The surface that this binder covers on the GB1/RHD3-type G domain of Arabidopsis thaliana ROOT HAIR DEFECTIVE 3 homolog 1 is largely hydrophobic, formed by strands and neighbouring helices and bordered by more polar loops. The binder is a helical minibinder of 63 residues. All structures and binding outcomes described here are computed predictions, and none comes from an experiment.

The target sequence is: GLSYAVVSIMGPQSSGKSTLLNHLFGTNFMEMDAFKGRSQTTKGIWLARCAGIEPCTLVMDLEGTDGRERGEDDTAFEKQSALFALAISDIVLINMWCHDIGREQAANKPLLKTVFQVMMRLFSPRKTTMLFVIRDKTRTPLENLEPVLREDIQKIWDSVPKPEAHKETPLSDFFNVEVVALSSYEEKEEQFKEQIASLRQRFMHSIAPGGLAGDR

The starting binder sequence is: DEEEYRLFMRLLELMDKLPPIVRIPRKTPEKMERYLRDHGGKPLTKKESIRIIVEVFEEELRQ

Each mutant is made from and compared with the baseline, the best design so far, which is initially the starting binder. Substitutions always refer to the binder.

L44I alters a loop leucine that rests against target Phe123. The mutant is slightly superior by the score and becomes the baseline. Ile44 only grazes target Ala87 and Leu122, so the gain may be indirect, perhaps involving a new salt bridge between binder Glu33 and target Arg121.

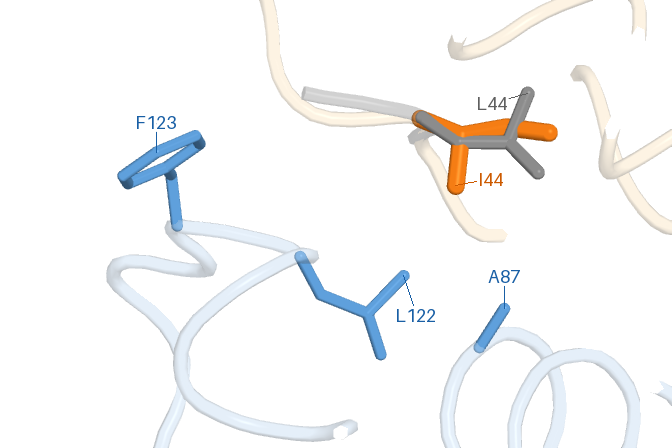
L44I is shown with target Ala87, Leu122 and Phe123, the old side chain in gray, the new in orange and target residues in blue. In every panel, a dashed line is a polar contact in that particular model; the description keeps to bonds found in a majority of the models.

M15F/P20V/T45D changes Met15 in helix 1, which lies against target Leu47, Ala48 and Leu58, and the loop residues Pro20, which skims target residues 47 to 49, and Thr45, which has no steady partner. It underperforms in silico. The binder shifts, with Val20 reaching target Met32, Lys36 and Trp46 while helix 1 loses target Cys56, but no single substitution can be blamed.

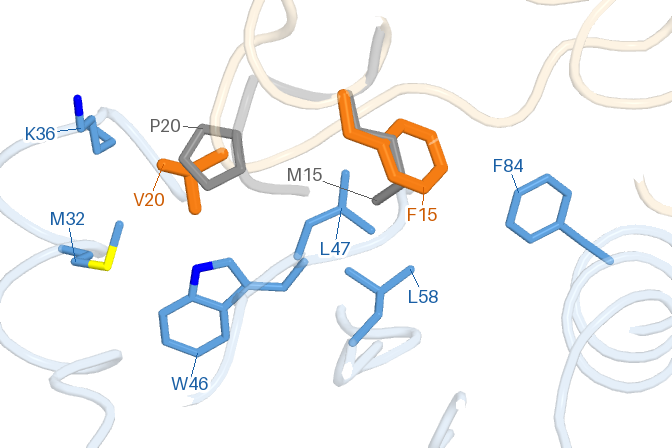
M15F and P20V appear with target Met32, Lys36, Trp46, Leu47, Leu58 and Phe84, the old binder overlaid on the new pose.

In helix 3, I53M replaces an isoleucine that contacts target Phe84. The substitution is predicted to be tolerated, and the baseline stands. Methionine meets the same ring, suggesting that either hydrophobic shape can serve.

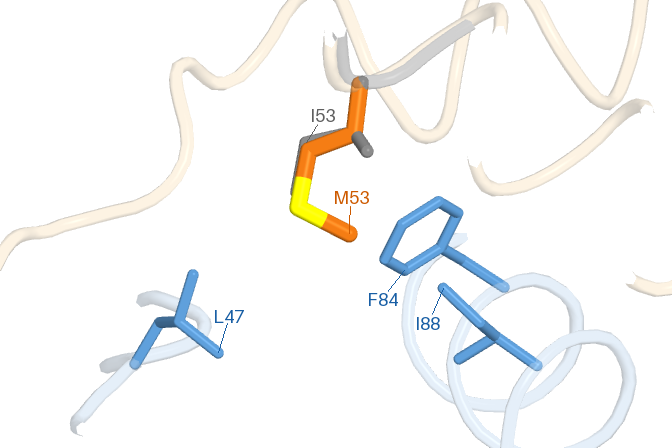
I53M is shown with target Leu47, Phe84 and Ile88.

P25L replaces a helix 2 proline that has no lasting contact with the target. This mutant is predicted to bind better and becomes the baseline. The pose shifts, and Leu25 settles against target Ile45, Phe77 and Phe84, probably burying hydrophobic surface that proline cannot reach.

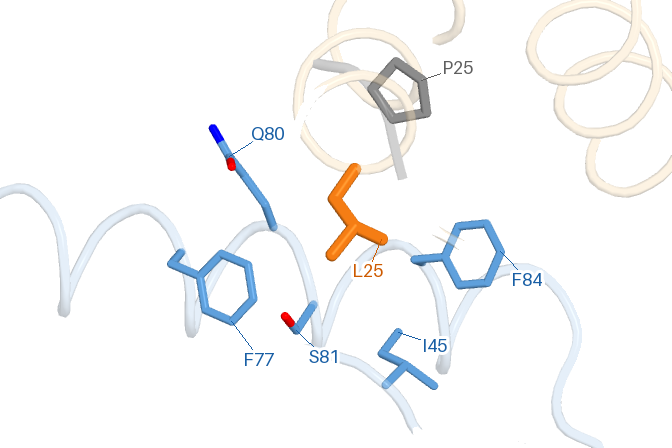
P25L appears with target Ile45, Phe77, Gln80, Ser81 and Phe84, the old binder overlaid on the new pose.

In the P25L/L44I baseline, binder Pro20 lies against target Leu47 and Phe84, and P20L exchanges it for leucine. The predicted effect is neutral, so proline stays. Leu20 finds no steady partner, but binder Leu18 moves onto target Leu47, which may compensate.

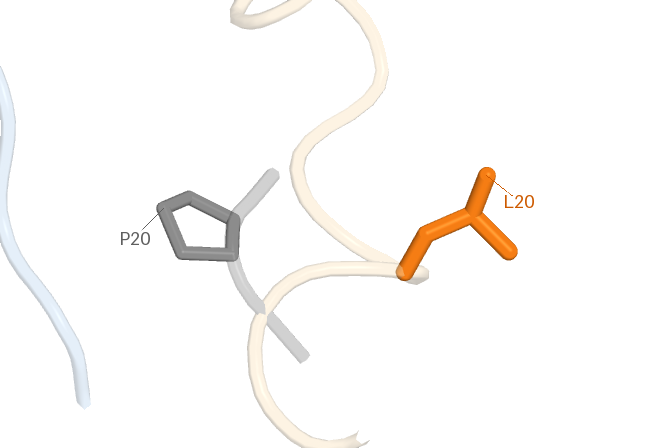
P20L is shown with the old binder overlaid on the new pose and no target residue near enough to draw.

V22A shortens a helix 2 valine that only brushes target Phe77. The mutant is level with the baseline in silico and is not retained. Ala22 is similarly peripheral, near target Phe35, so there is apparently little packing to lose.

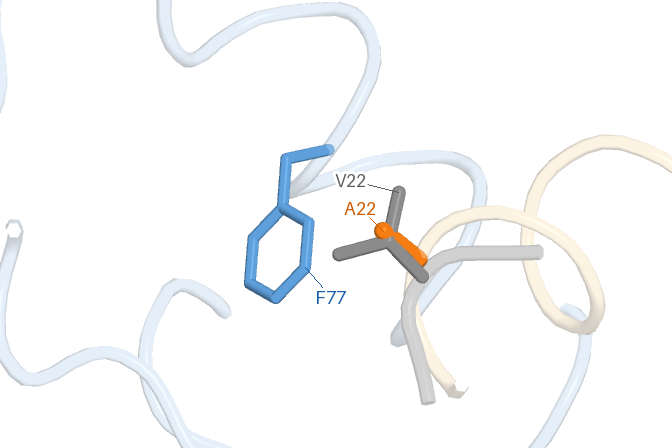
V22A is shown beside target Phe77.

E33Q removes the charge from the helix 2 glutamate that pairs with target Arg121. The score is essentially unchanged, and the baseline is kept. Gln33 loses the salt bridge and lightly touches target Leu122, implying that the ion pair contributes little, as is common where water competes for charges.

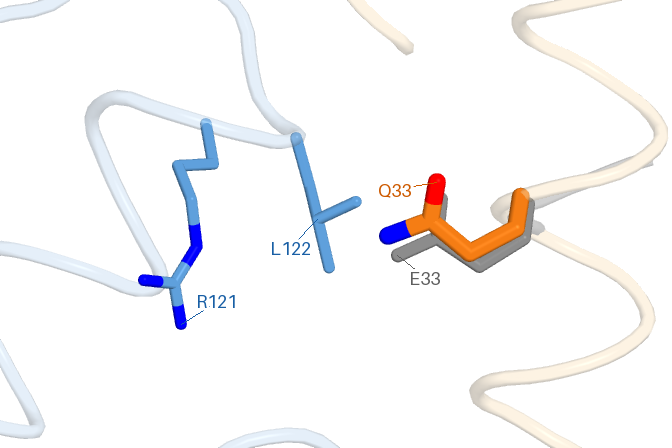
E33Q is shown with target Arg121 and Leu122.

Binder Tyr5 in helix 1 covers target Leu2, Ser3 and Tyr4, and Y5G removes its side chain. The loss is predicted to be tolerated, though it is not carried forward. Gly5 makes no stable contact, so the ring seems dispensable despite its apparent fit.

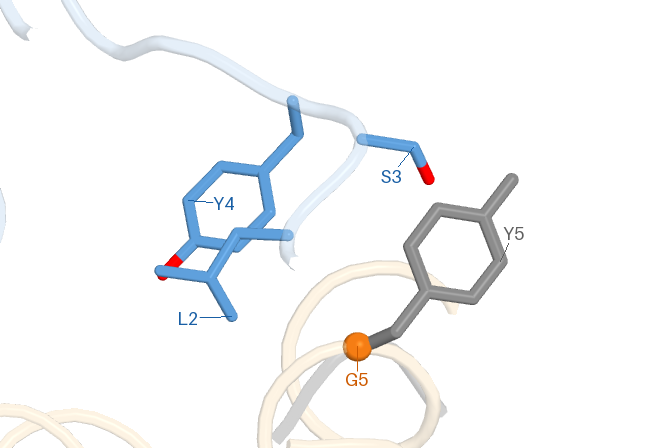
Y5G is shown with target Leu2, Ser3 and Tyr4.

R26S replaces a helix 2 arginine that just reaches target Gln80. The mutant is predicted to bind about as well as the baseline, which remains in place. Serine makes the same glancing contact, so neither length nor charge appears important here.

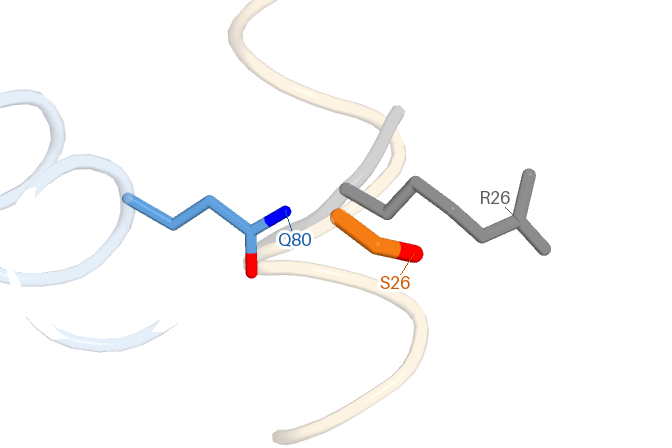
R26S is shown beside target Gln80.

E4L replaces a helix 1 glutamate that lies against target Tyr4 and hydrogen bonds to it. The predicted effect is negative. Leucine hardly reaches the tyrosine and its side chain cannot accept a hydrogen bond, which probably accounts for the decline.

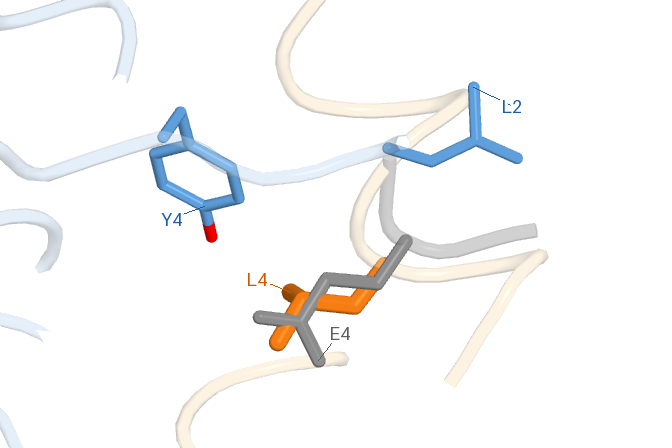
E4L is shown with target Leu2 and Tyr4.

L25H puts histidine in place of the leucine lodged against target Ile45, Phe77 and Phe84. The mutant is predicted to bind far worse. His25 still meets target Ile45 and Phe77 but trades Phe84 for Gln80. A polar ring is presumably costly to bury among these hydrophobic side chains.

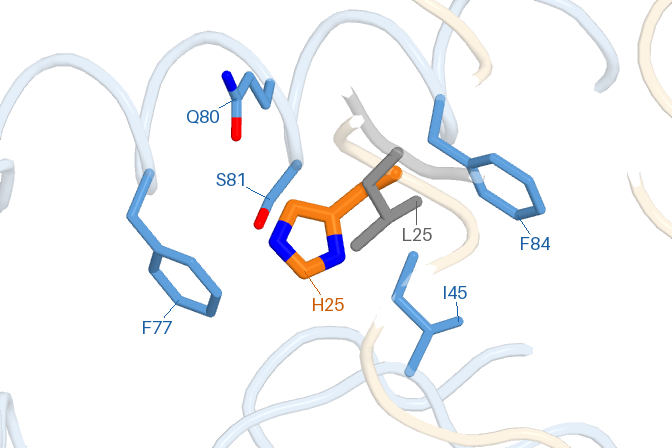
L25H is shown with target Ile45, Phe77, Gln80, Ser81 and Phe84.

Y5K/M15E/P20V alters Tyr5, which covers target residues 2 to 4, Met15, now against target Leu47, Leu58 and Phe84, and Pro20, which also contacts target Leu47 and Phe84. It is far inferior by the score. Lys5 meets target Gly1 and Leu2, Val20 has no lasting partner, and Glu15 turns to target Ala48 and the backbone of Arg49. A charge probably suits the hydrophobic site of Met15 poorly, although this mutant does not isolate that effect.

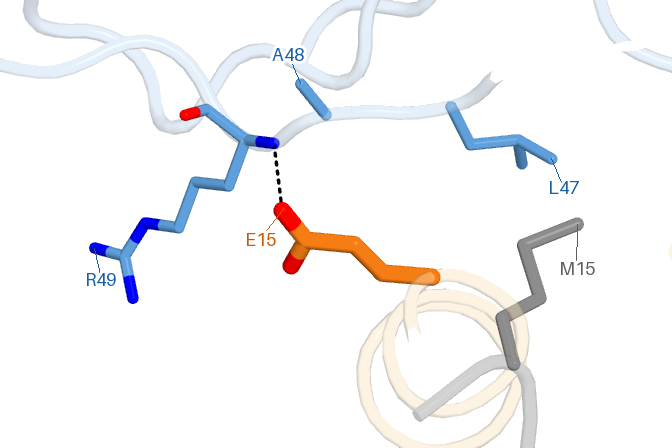
M15E appears with target Leu47, Ala48 and Arg49, the old binder overlaid on the new pose.

L36F/T45Y/F57N changes Leu36 in helix 2, which rests on target Leu122, Thr45, whose backbone now hydrogen bonds to target Arg126, and Phe57 in helix 3, which contacts target Phe84. The combination is predicted to be severely damaging. The binder docks differently, with Phe36 against target Ile45, Leu47, Met60 and Phe84, Tyr45 grazing Phe84, and Asn57 bonding to the target backbone at Asn28 and Leu47. The earlier arrangement is apparently disfavored, but the cause cannot be traced to one substitution.

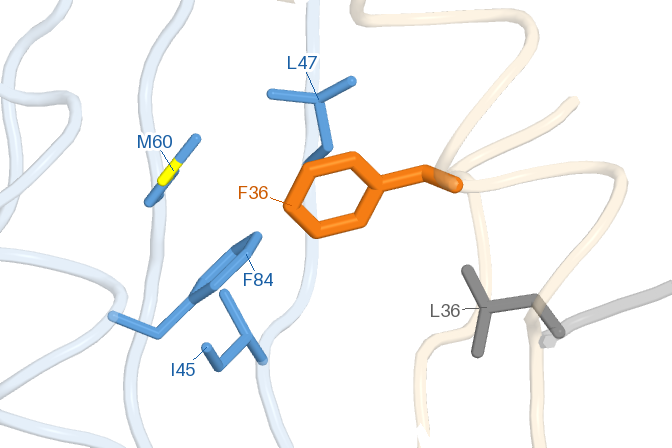
L36F appears with target Ile45, Leu47, Met60 and Phe84, the old binder overlaid on the new pose.

T28S removes a methyl group from a helix 2 threonine in light contact with target Leu83 and Phe84. The mutant underperforms in silico. Ser28 brushes only Phe84, while binder Leu36 and Ile44 lose contacts with target Leu122 and Ser124, respectively. Even a little nonpolar bulk here may help to seat the helix.

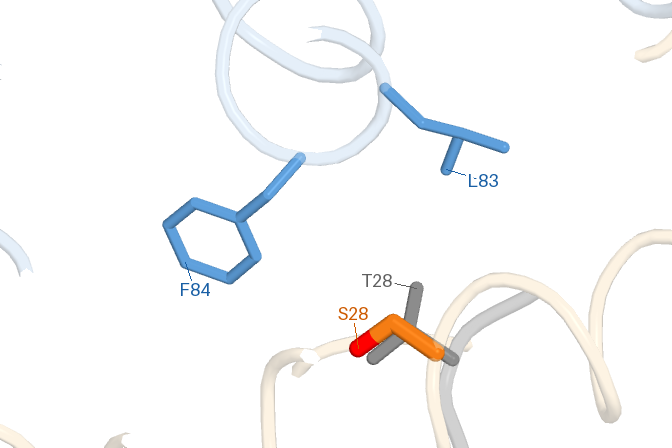
T28S is shown with target Leu83 and Phe84.

P20V, now on its own, replaces the loop proline lying against target Leu47 and Phe84. It is inferior by the score, and Val20 merely skims target Arg38. The tolerated Leu20 gives up the same partners, so their loss does not explain the difference. The branching of valine close to the backbone may suit this loop less well.

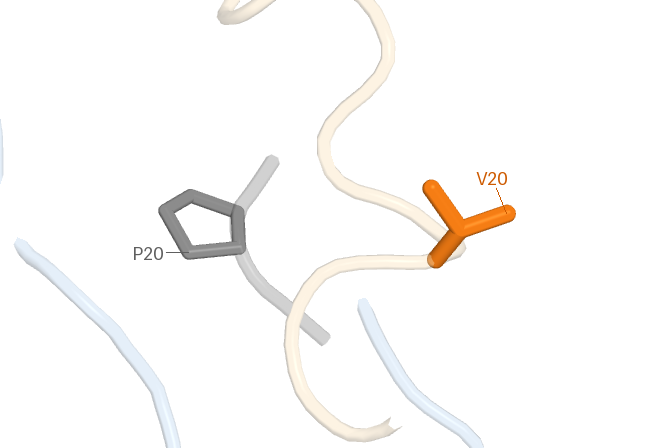
P20V is shown with the old binder overlaid on the new pose and no target residue within drawing range.

M15I/T45Y/K46E alters Met15, which contacts target Leu47, Leu58 and Phe84, Thr45, with its backbone bond to target Arg126, and Lys46 in helix 3. This lysine pairs with target Asp90, hydrogen bonds to Tyr4 and lies along Ile88 and Arg126. The predicted effect is strongly negative, and no reliable binding arrangement emerges from which to read contacts. Repulsion between Glu46 and target Asp90 is plausible, though either other substitution could contribute.

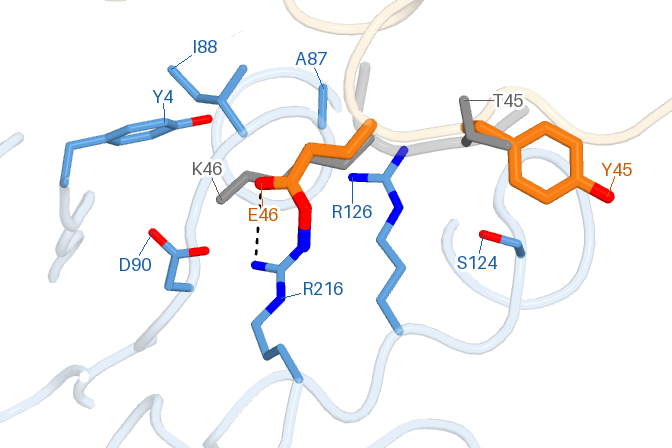
K46E and T45Y appear with target Tyr4, Ala87, Ile88, Asp90, Ser124, Arg126 and Arg216.

L25Y places tyrosine where leucine meets target Ile45, Phe77 and Phe84. The mutant is predicted to bind worse. Tyr25 keeps these partners and adds target Gln80, so more contacts need not mean a better fit. Together with the larger penalty for histidine, this suggests that the site prefers an aliphatic side chain to a ring bearing polar atoms.

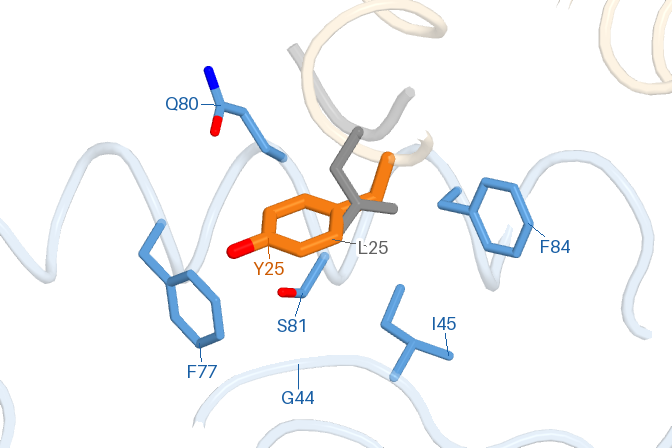
L25Y is shown with target Gly44, Ile45, Phe77, Gln80, Ser81 and Phe84.

Y5N/D16K/T28I replaces Tyr5, which covers target residues 2 to 4, Asp16 in helix 1, which forms a salt bridge with target Arg49, and Thr28, which grazes target Leu83 and Phe84. It outperforms the baseline in silico and takes its place. Asn5 hydrogen bonds to target Ser3 and to the backbone of Gly1 and Ser3, Ile28 rests against target Phe84, and Lys16 has no stable partner. The new polar bonds and added packing may outweigh the lost ion pair, but their separate shares are unknown.

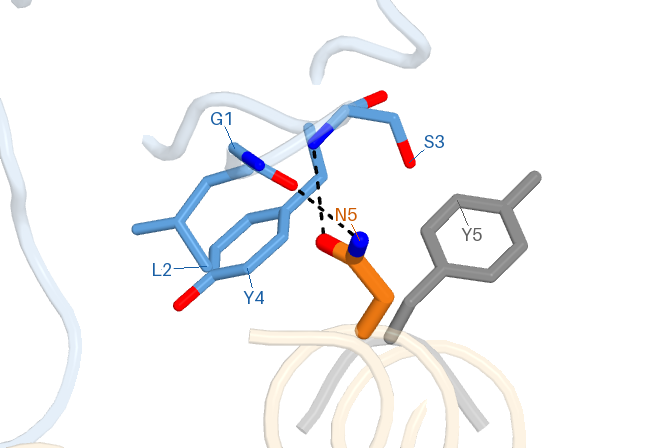
Y5N is shown with target Gly1, Leu2, Ser3 and Tyr4.

D1Y changes the binder's N-terminal aspartate, which lightly touches target Gly1 and Leu2. The predicted effect is neutral, and the baseline is kept. Tyr1 lies more fully against both, but binder Met15 loses target Leu47 and Leu58, which may cancel any gain.

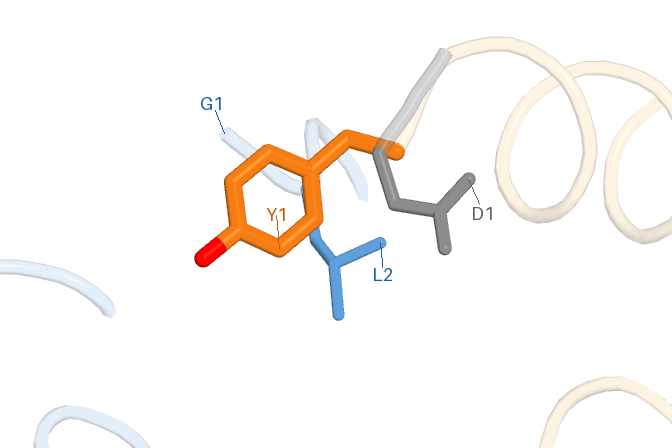
D1Y is shown with target Gly1 and Leu2.

The best design overall is Y5N/D16K/P25L/T28I/L44I. It is far superior to the starting binder by the score, and its interface is predicted with confidence.

Its sequence is: DEEENRLFMRLLELMKKLPPIVRILRKIPEKMERYLRDHGGKPITKKESIRIIVEVFEEELRQ

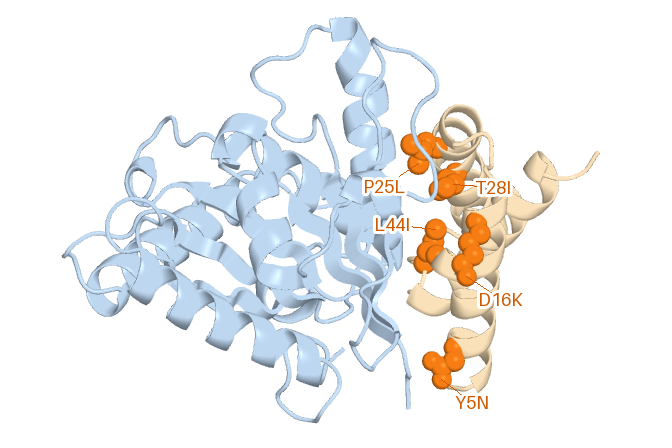
The final complex is shown with the target in pale blue, the binder in pale orange and side chains that differ from the start as orange spheres.

The predictions favor a binder that covers target Phe84 and the adjoining strands with hydrophobic side chains. Binder position 25 gives the clearest evidence, with leucine preferred to proline, histidine and tyrosine. Binder Met15, Ile28, Ile53 and Phe57 also surround Phe84, with methionine acceptable at 53, while Phe8 and Leu12 cover target Leu58 and Ile44 lies along target Leu122 and Phe123. Near the target's N-terminus the favored side chains are polar: binder Glu4 and Lys46 hydrogen bond to target Tyr4, and the lysine also pairs with target Asp90. Binder Asn5 adds further bonds, although that position, like 22, 26 and 33, tolerates change. The predictions argue against polar rings at 25, leucine at 4, valine at 20 and serine at 28. Negative charge at 15 or 46 and asparagine at 57 also look unfavorable, though that evidence comes only from combined substitutions.